Student: The target is 2-amino-4-hydroxy-6-hydroxymethyldihydropteridine pyrophosphokinase from Spirochaetales.

Target sequence: MPLVVLGLGSNQGDSLRILEKAVEVLGIILGSLRQASIYETVPLHVTDQPKFFNTAVAGEYSKEPWALLSEIHKVEASFGRDRSKERRWGERTLDIDILLFGDQIIANHPLLEVPHPRLKERRFALEPLLELCPDAIDPASGIQYSGICRALPEQGIRRISGV

Starting minibinder: DKDIKKLFKALFKLFKLVVFDWDNTDLFDIVEILDVIDDAFIRIMMAKGYSEEEAKKKYRAFLQAFNDYTHWYSDNVGGSRGRRRRRQ

In silico complex, binder last:
């Protein structure tokens, strides 16, 4: 049962267009892709950081989690080299995380952890994940992520219209 | 029709890269091909009388059907990404 959920984030450049194109490329990699709404996270210290935009996708993937990680890194790299925008600052404009990979648990800390180790702390990852998979559970504990998300404090997140 | 020919050419190129050459494909090239397909498809749909909003909805459905077909082809017929090739 190889249903995977990926979290996507961008806070540099034209973040909404970057997320849109990344989702299109991920639709080539994953089968039967579904996308959550776009979520905006406003920094608690307004002067410290630009806004973040997050979404998630769910789809089928038949290969191993390490193969998916490799493809994800290629996708991230392709957006860091967008010559049509000519960026001087060299910062990554797209981050993609594996949130869930079926019911697998991978605790290989240096390179890959599944479920994502900070998923339970982050509304910006949990909210789009639960939009796609309302009944998702943490495979290690059996606890529903919906309950975990409800218990989190406010983190300045809101759903924005349209994707 | 120029847009229809452009669409077919780009789809065929994308299919070959995705099915037969994925491991060696620069994903920047994939993004560029997707932009060509997007533009051509939207123009074709709007020329047929669809609004831009409806054309985009049809494009998303079309792209999903295309992706489903490439996965089916790789799994059942052949290509560099398919599980069938790995069993050989």
């Amino acid at each position: 049962m190889p249903l995977v959920v990926l979290g996507l984030g961008s806070n540099q450049g034209d973040s909404l267009r970057i997320l849109e194109k990344a989702v299109e490329v991920l639709g080539i990699i994953l089968g039967s892709l579904r996308q959550a709404s776009i979520y905006e996270t406003v920094p608690l210290h307004v002067t410290d950081q630009p806004k973040f935009f997050n979404t998630a996708v769910a789809g089928e993937y038949s290969k191993e989690p390490w193969a998916l990680l490799s493809e994800i890194h290629k996708v991230e790299a392709s957006f860091g080299r967008d010559r049509s925008k000519e960026r001087r600052w060299g910062e990554r404009t797209l981050d993609i995380d594996i949130l869930l990979f079926g019911d697998q648990i991978i605790a290989n800390h240096p390179l890959l952890e599944v479920p994502h180790p900070r998923l339970k702390e982050r509304r910006f990852a949990l909210e789009p994940l639960l939009e796609l998979c309302p009944d998702a559970i943490d495979p290690a504990s059996g606890i529903q992520y919906s309950g975990i998300c409800r218990a989190l404090p406010e983190q300045g997140i809101r759903r924005i219209s349209g994707v | 029709d120029k847009d229809i020919k452009k669409l077919f050419k780009a789809l065929f190129k994308l299919f070959k890269l995705v099915v037969f050459d994925w491991d060696n494909t620069d994903l920047f090239d994939i993004v560029e091909i997707l932009d060509v397909i997007d533009d051509a498809f939207i123009r074709i749909m709007m020329a047929k009388g669809y609004s831009e909003e409806e054309a985009k909805k049809k494009y998303r459905a079309f792209l999903q059907a295309f992706n489903d077909y490439t996965h089916w082809y790789s799994d059942n017929v052949g290509g560099s990404r398919g599980r069938r090739r790995r069993r050989q």

All structures and outcomes here come from computational predictions of the binding interface, not from measurement.

What does the first trial, L27S/L34Y/R81Q, do?

Tutor: Predicted affinity falls steeply. Originally, the binder's Leu27 and Leu34, in helix 2, rest against target Lys74/Val75 and Glu24 respectively, while its loop residue Arg81 hydrogen-bonds to the backbone of target Ile28. The variant cannot be placed reliably, and no single swap can be blamed.

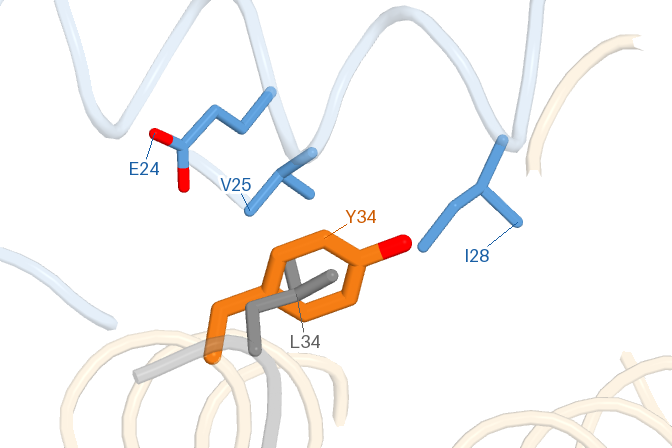
L34Y near target Glu24, Val25 and Ile28, with the old side chain gray, the new one orange and target residues blue. Each close-up shows one of several predicted models, with close polar atoms joined by dashes; only those that persist from model to model count as bonds in the text.

Student: What about R60L/R81F/R83K?

Tutor: Predicted affinity hardly moves. In the binder's tail, Phe81 gives up the bond to target Ile28 and Lys83 finds no lasting partner, while Leu60 in helix 3 only grazes the target. A new hydrogen bond from binder Tyr59 to target Glu24 may compensate.

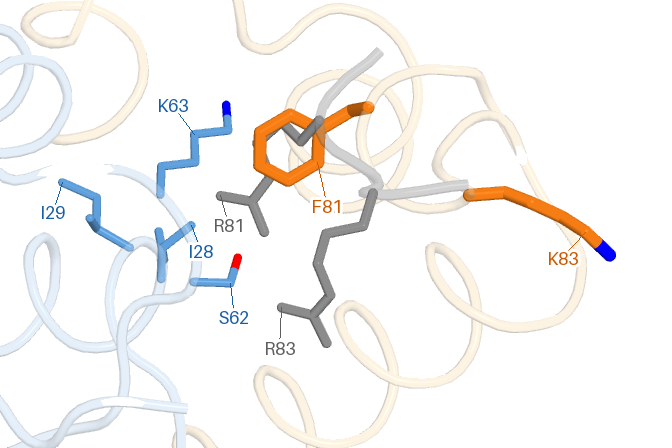
R81F/R83K with target Ile28, Ile29, Ser62 and Lys63.

Student: And L34K alone?

Tutor: It is a far poorer predicted binder. Lysine lies against target Glu24 as leucine does, without forming a salt bridge. The binder shifts, gaining hydrogen bonds to target Lys74, but its Asp38 loses a salt bridge to target Lys21 and its Leu63 leaves Glu24. A compact hydrophobic side chain here probably helps seat helix 2.

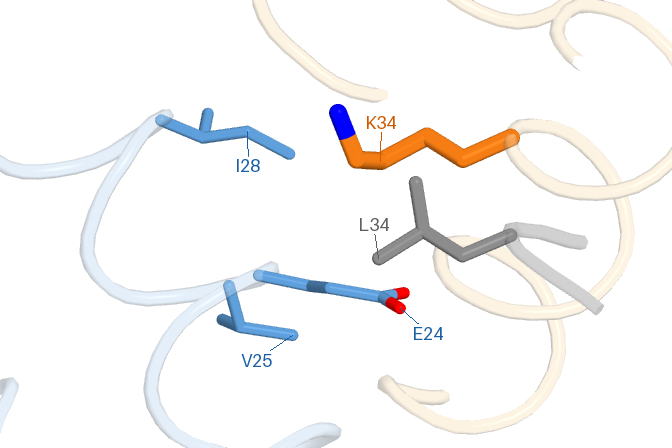
L34K beside target Glu24, Val25 and Ile28.

Student: How does V36I/H71F/R84G fare?

Tutor: It is superior by the score and becomes the working design. In binder helix 3, His71 hydrogen-bonds to the backbone of target Ile28 and Leu30; Phe71 instead lies across Ile28, Ile29, Leu30 and Gly31, a nonpolar patch that plausibly suits its ring. Binder Ile36 has no lasting contact, Gly84 brushes target Lys63, and binder Asp26 gains a salt bridge to target Arg81. The swaps arrive together, so the credit stays unassigned.

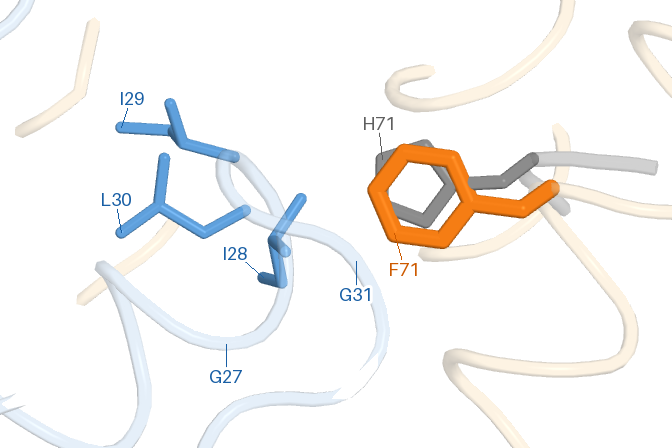
H71F with the target stretch from Gly27 to Gly31.

Student: What happens when L34W/R81Y is added?

Tutor: By the model, it is much less likely to bind. Binder Leu34 fits against target Glu24 and Val25, and binder Arg81 bonds to the target's Ile28 backbone, but the variant has no dependable placement. Since an aromatic residue at 81 is tolerated in an earlier trial, I suspect tryptophan's bulk at 34.

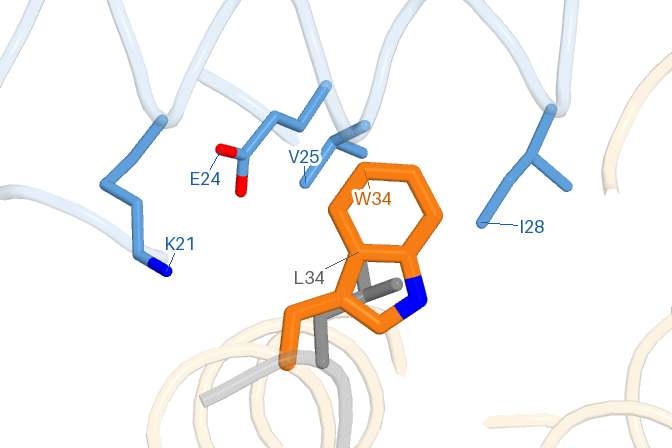
L34W among target Lys21, Glu24, Val25 and Ile28.

Student: And F28Q/F71Y/R87L?

Tutor: Predicted affinity falls. Phe28 in binder helix 2 leans on target Ser78 and Arg81, whereas glutamine only skims Ser78. Binder Tyr71 trades packing against target Ile28 and Ile29 for hydrogen bonds to their backbone. The binder's Asp26 salt bridge also goes, and tail position 87 stays unengaged. Lost nonpolar contact is a plausible cause.

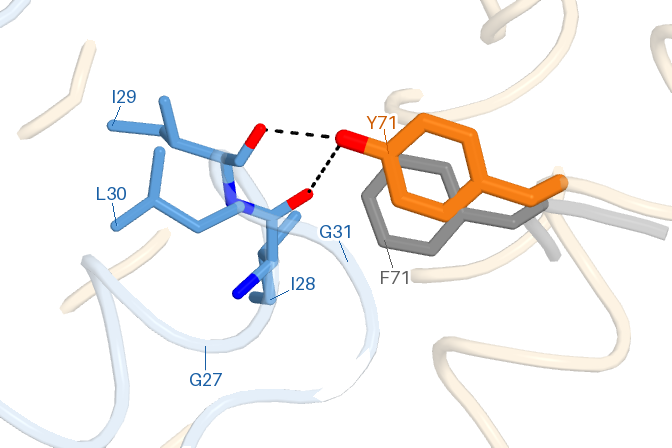
F71Y beside target Ile28, Ile29, Leu30 and Gly31.

Student: What does Y59R/N67R do in helix 3?

Tutor: It is far inferior by the score. Binder Arg59 forms salt bridges with target Glu20 and Glu24, where tyrosine hardly reaches Glu24. Arg67 keeps asparagine's hydrogen bond to the target's Gly27 backbone and its packing against Gly27 and Ile28. These contacts don't explain the drop.

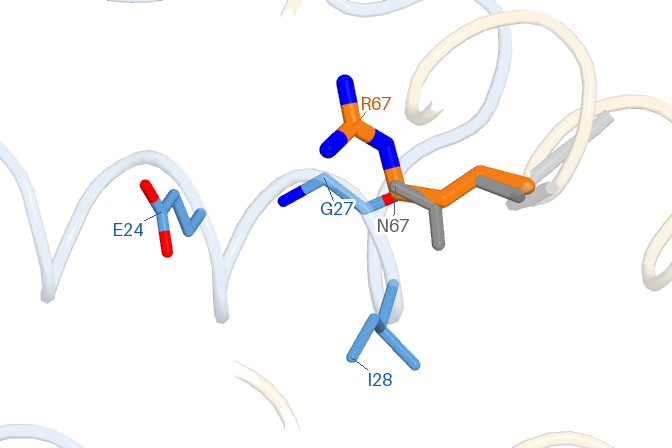
N67R with target Glu24, Gly27 and Ile28.

Student: How about W22Y/V31H/G84A?

Tutor: That gives a much poorer predicted binder, with no trustworthy placement. In the working design, loop residue Trp22 covers target Ile28 and Ile29 and hydrogen-bonds to target Glu71. Val31 in helix 2 meets target Lys21 and Phe79, while Gly84 is peripheral. A smaller ring at 22 or a polar one at 31 could undo that fit.

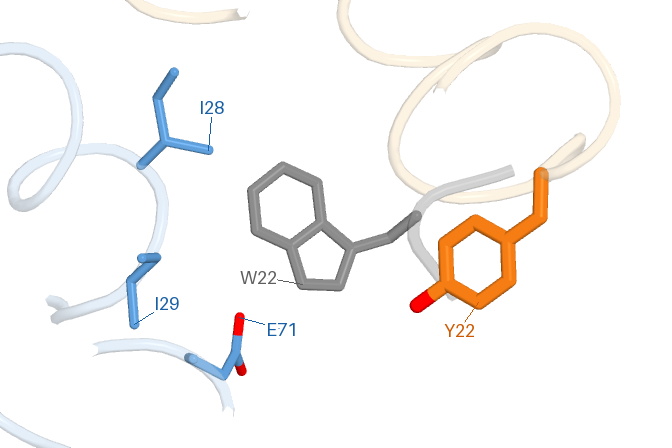
W22Y laid onto the earlier design's pose, with target Ile28, Ile29 and Glu71.

Student: What comes of D38E?

Tutor: Predicted affinity rises, and the swap joins the working design. On binder helix 2, aspartate pairs with target Lys21; glutamate, one carbon longer, reaches Arg17 as well. Binder Tyr59 also gains a hydrogen bond to target Glu24. These gains apparently outweigh having the like charge of target Glu20 nearby, in addition to Glu24.

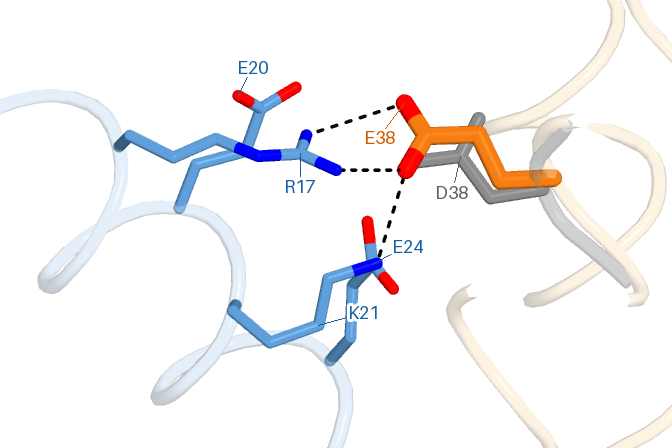
D38E among target Arg17, Glu20, Lys21 and Glu24.

Student: And D26T/G82N, in the loops?

Tutor: The model makes it far less likely to bind. Binder Asp26 pairs with target Arg83 in this prediction, and uncharged threonine loses that bridge. Binder position 82 goes from grazing target Ser62 to a backbone hydrogen bond with Lys63, while binder Arg81 lets go of target Ile28. Either loss could matter.

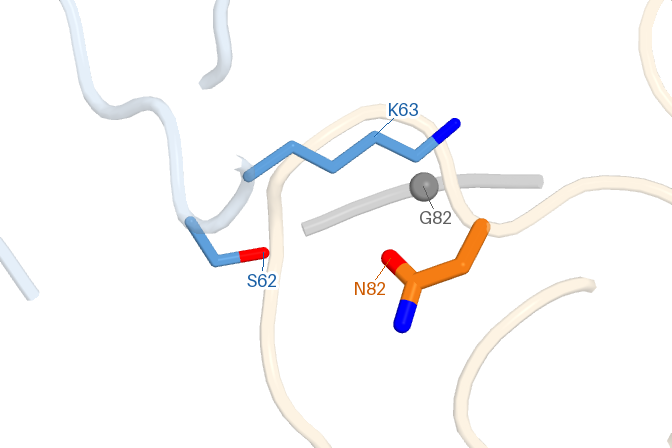
G82N near target Ser62 and Lys63.

Student: What does D68E change?

Tutor: By the score it is about level, so the working design stays. Neither acid at this helix 3 position holds a contact with the target, which probably leaves the extra length nothing to do.

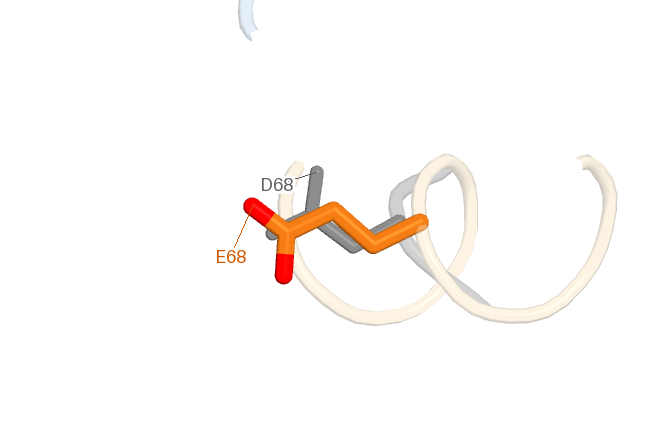
D68E, with no target residue close enough to draw.

Student: And M46K/E52Y?

Tutor: This is a better predicted binder, and both swaps carry forward. Neither position, in helices 2 and 3 respectively, engages the target before or after. Binder Lys56 does gain a salt bridge to target Glu20, so the benefit may be indirect, though the contacts don't show how it arises.

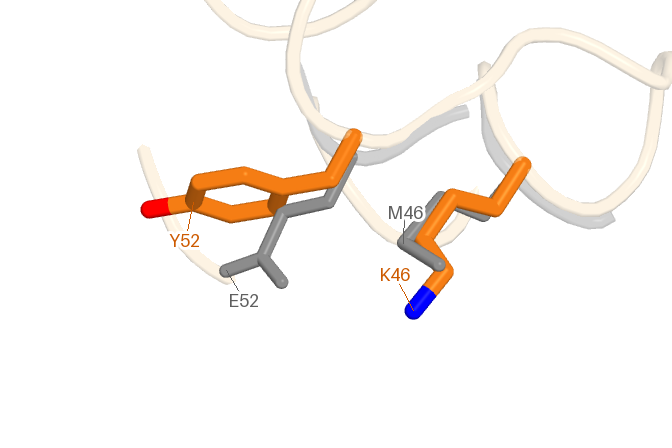
M46K/E52Y, with no target residue close enough to draw.

Student: How does L14A/L27F/N67L turn out?

Tutor: Predicted affinity drops sharply. Ala14 in binder helix 1 loses a faint contact with target Ile28. Phe27 keeps leucine's partners, target Lys74 and Val75, and adds Val25. Leu67 still sits against target Gly27 and Ile28, but its side chain cannot make asparagine's hydrogen bond. That loss may contribute, although this trial doesn't isolate it.

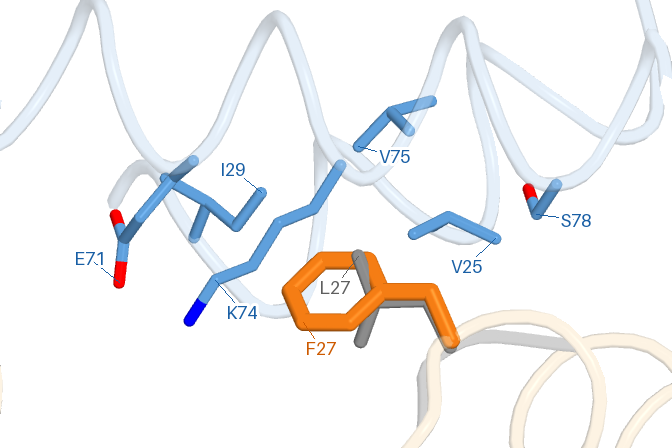
L27F with target residues including Val25, Lys74 and Val75.

Student: What about D35Y?

Tutor: By the model, it is about as likely to bind, and it isn't kept. Asp35 in binder helix 2 forms salt bridges with target Arg17 and Lys21, and tyrosine lies against those same long side chains. Packing seems able to replace charge pairing here.

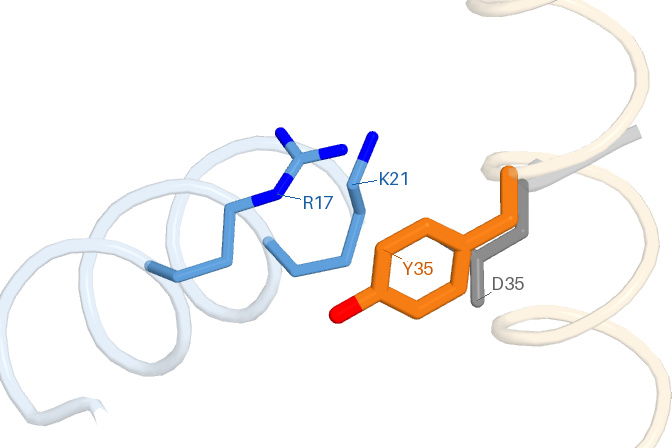
D35Y beside target Arg17 and Lys21.

Student: And W22R/E38Y/K56W?

Tutor: The result is greatly inferior by the score. Binder Arg22 only skims target Ile28 and Ile29 and lacks tryptophan's bond to target Glu71. Binder Tyr38 and Trp56 rest on target Arg17 and Glu20 respectively, but their predecessors' salt bridges are gone. Losing both nonpolar cover and charge pairing probably outweighs a new hydrogen bond from binder Arg60 to target Gln35.

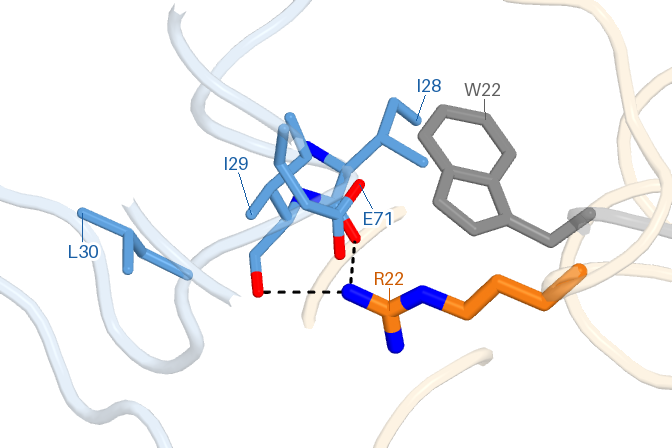
W22R with target Ile28, Ile29, Leu30 and Glu71.

Student: What follows from L14P/D26T/R83I?

Tutor: It is a far poorer predicted binder, and its position on the target is uncertain. The swaps remove binder Leu14's light touch on target Ile28 and Asp26's bridge to target Arg81; binder Arg83 has no stable contact to lose. Proline may disrupt helix 1, and D26T again accompanies a large drop, though not alone.

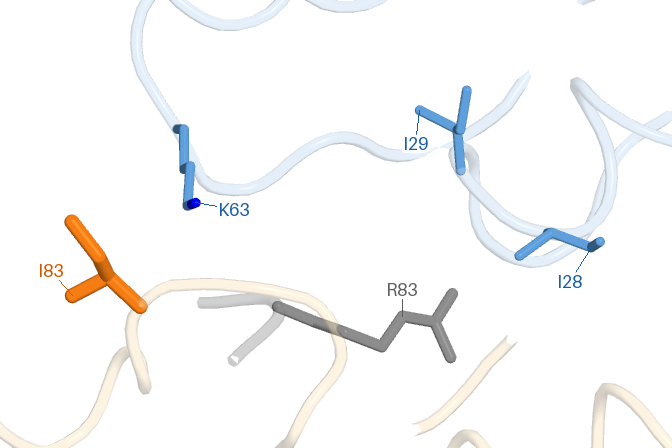
R83I laid onto the earlier design's pose, with target Ile28, Ile29 and Lys63.

Student: How about E38Q/K46M/F71H?

Tutor: Predicted affinity falls. Binder Gln38 hydrogen-bonds to target Glu20 and Lys21 in place of the salt bridges to Arg17 and Lys21. His71 exchanges phenylalanine's packing for bonds to the backbone of target Ile28 and Leu30, and position 46 stays out of contact. This fits a preference for charge at 38 and a nonpolar ring at 71, without separating them.

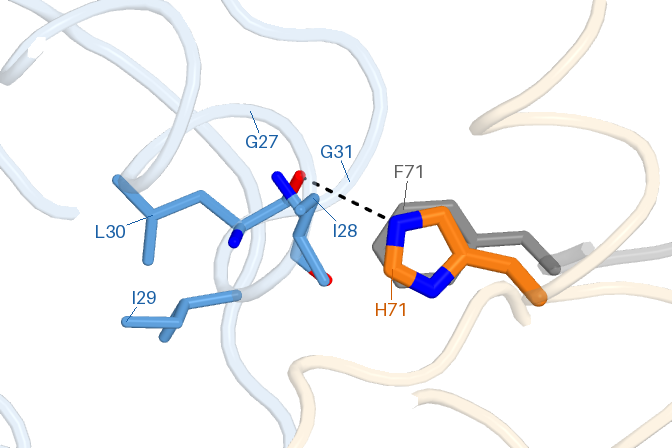
F71H along target Gly27 to Gly31.

Student: Which design is best overall?

Tutor: The working design carrying V36I/D38E/M46K/E52Y/H71F/R84G. It is a far better predicted binder than the start, with a confidently modelled interface.

Final sequence: DKDIKKLFKALFKLFKLVVFDWDNTDLFDIVEILDIIEDAFIRIMKAKGYSYEEAKKKYRAFLQAFNDYTFWYSDNVGGSRGRGRRRQ

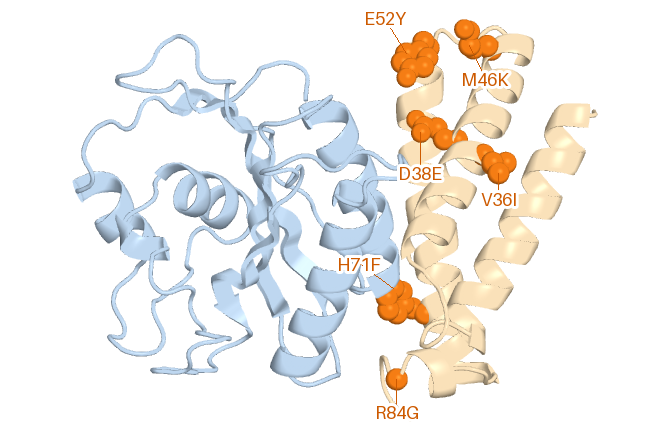
The final complex, with the target pale blue, the binder pale orange and side chains that differ from the start as orange spheres.

Student: What does this target want from a binder?

Tutor: The predictions favor nonpolar cover around target Ile28, supplied by binder Val18, Trp22 and Phe71, with Asn67 bonding to the neighboring backbone. Along binder helix 2, Leu27, Phe28, Val31 and Leu34 extend the packing.

They also favor complementary charges: binder Glu38 reaching target Arg17 and Lys21, Asp26 facing target Arg81, and Lys56 facing target Glu20. Position 35 accepts aspartate or tyrosine.

Single swaps give the firmest advice: prefer glutamate to aspartate at 38, and avoid replacing Leu34 with lysine. Combined swaps suggest, less certainly, avoiding large aromatics at 34, more polar rings at 71, and the loss of Trp22, Asp26 or Asn67.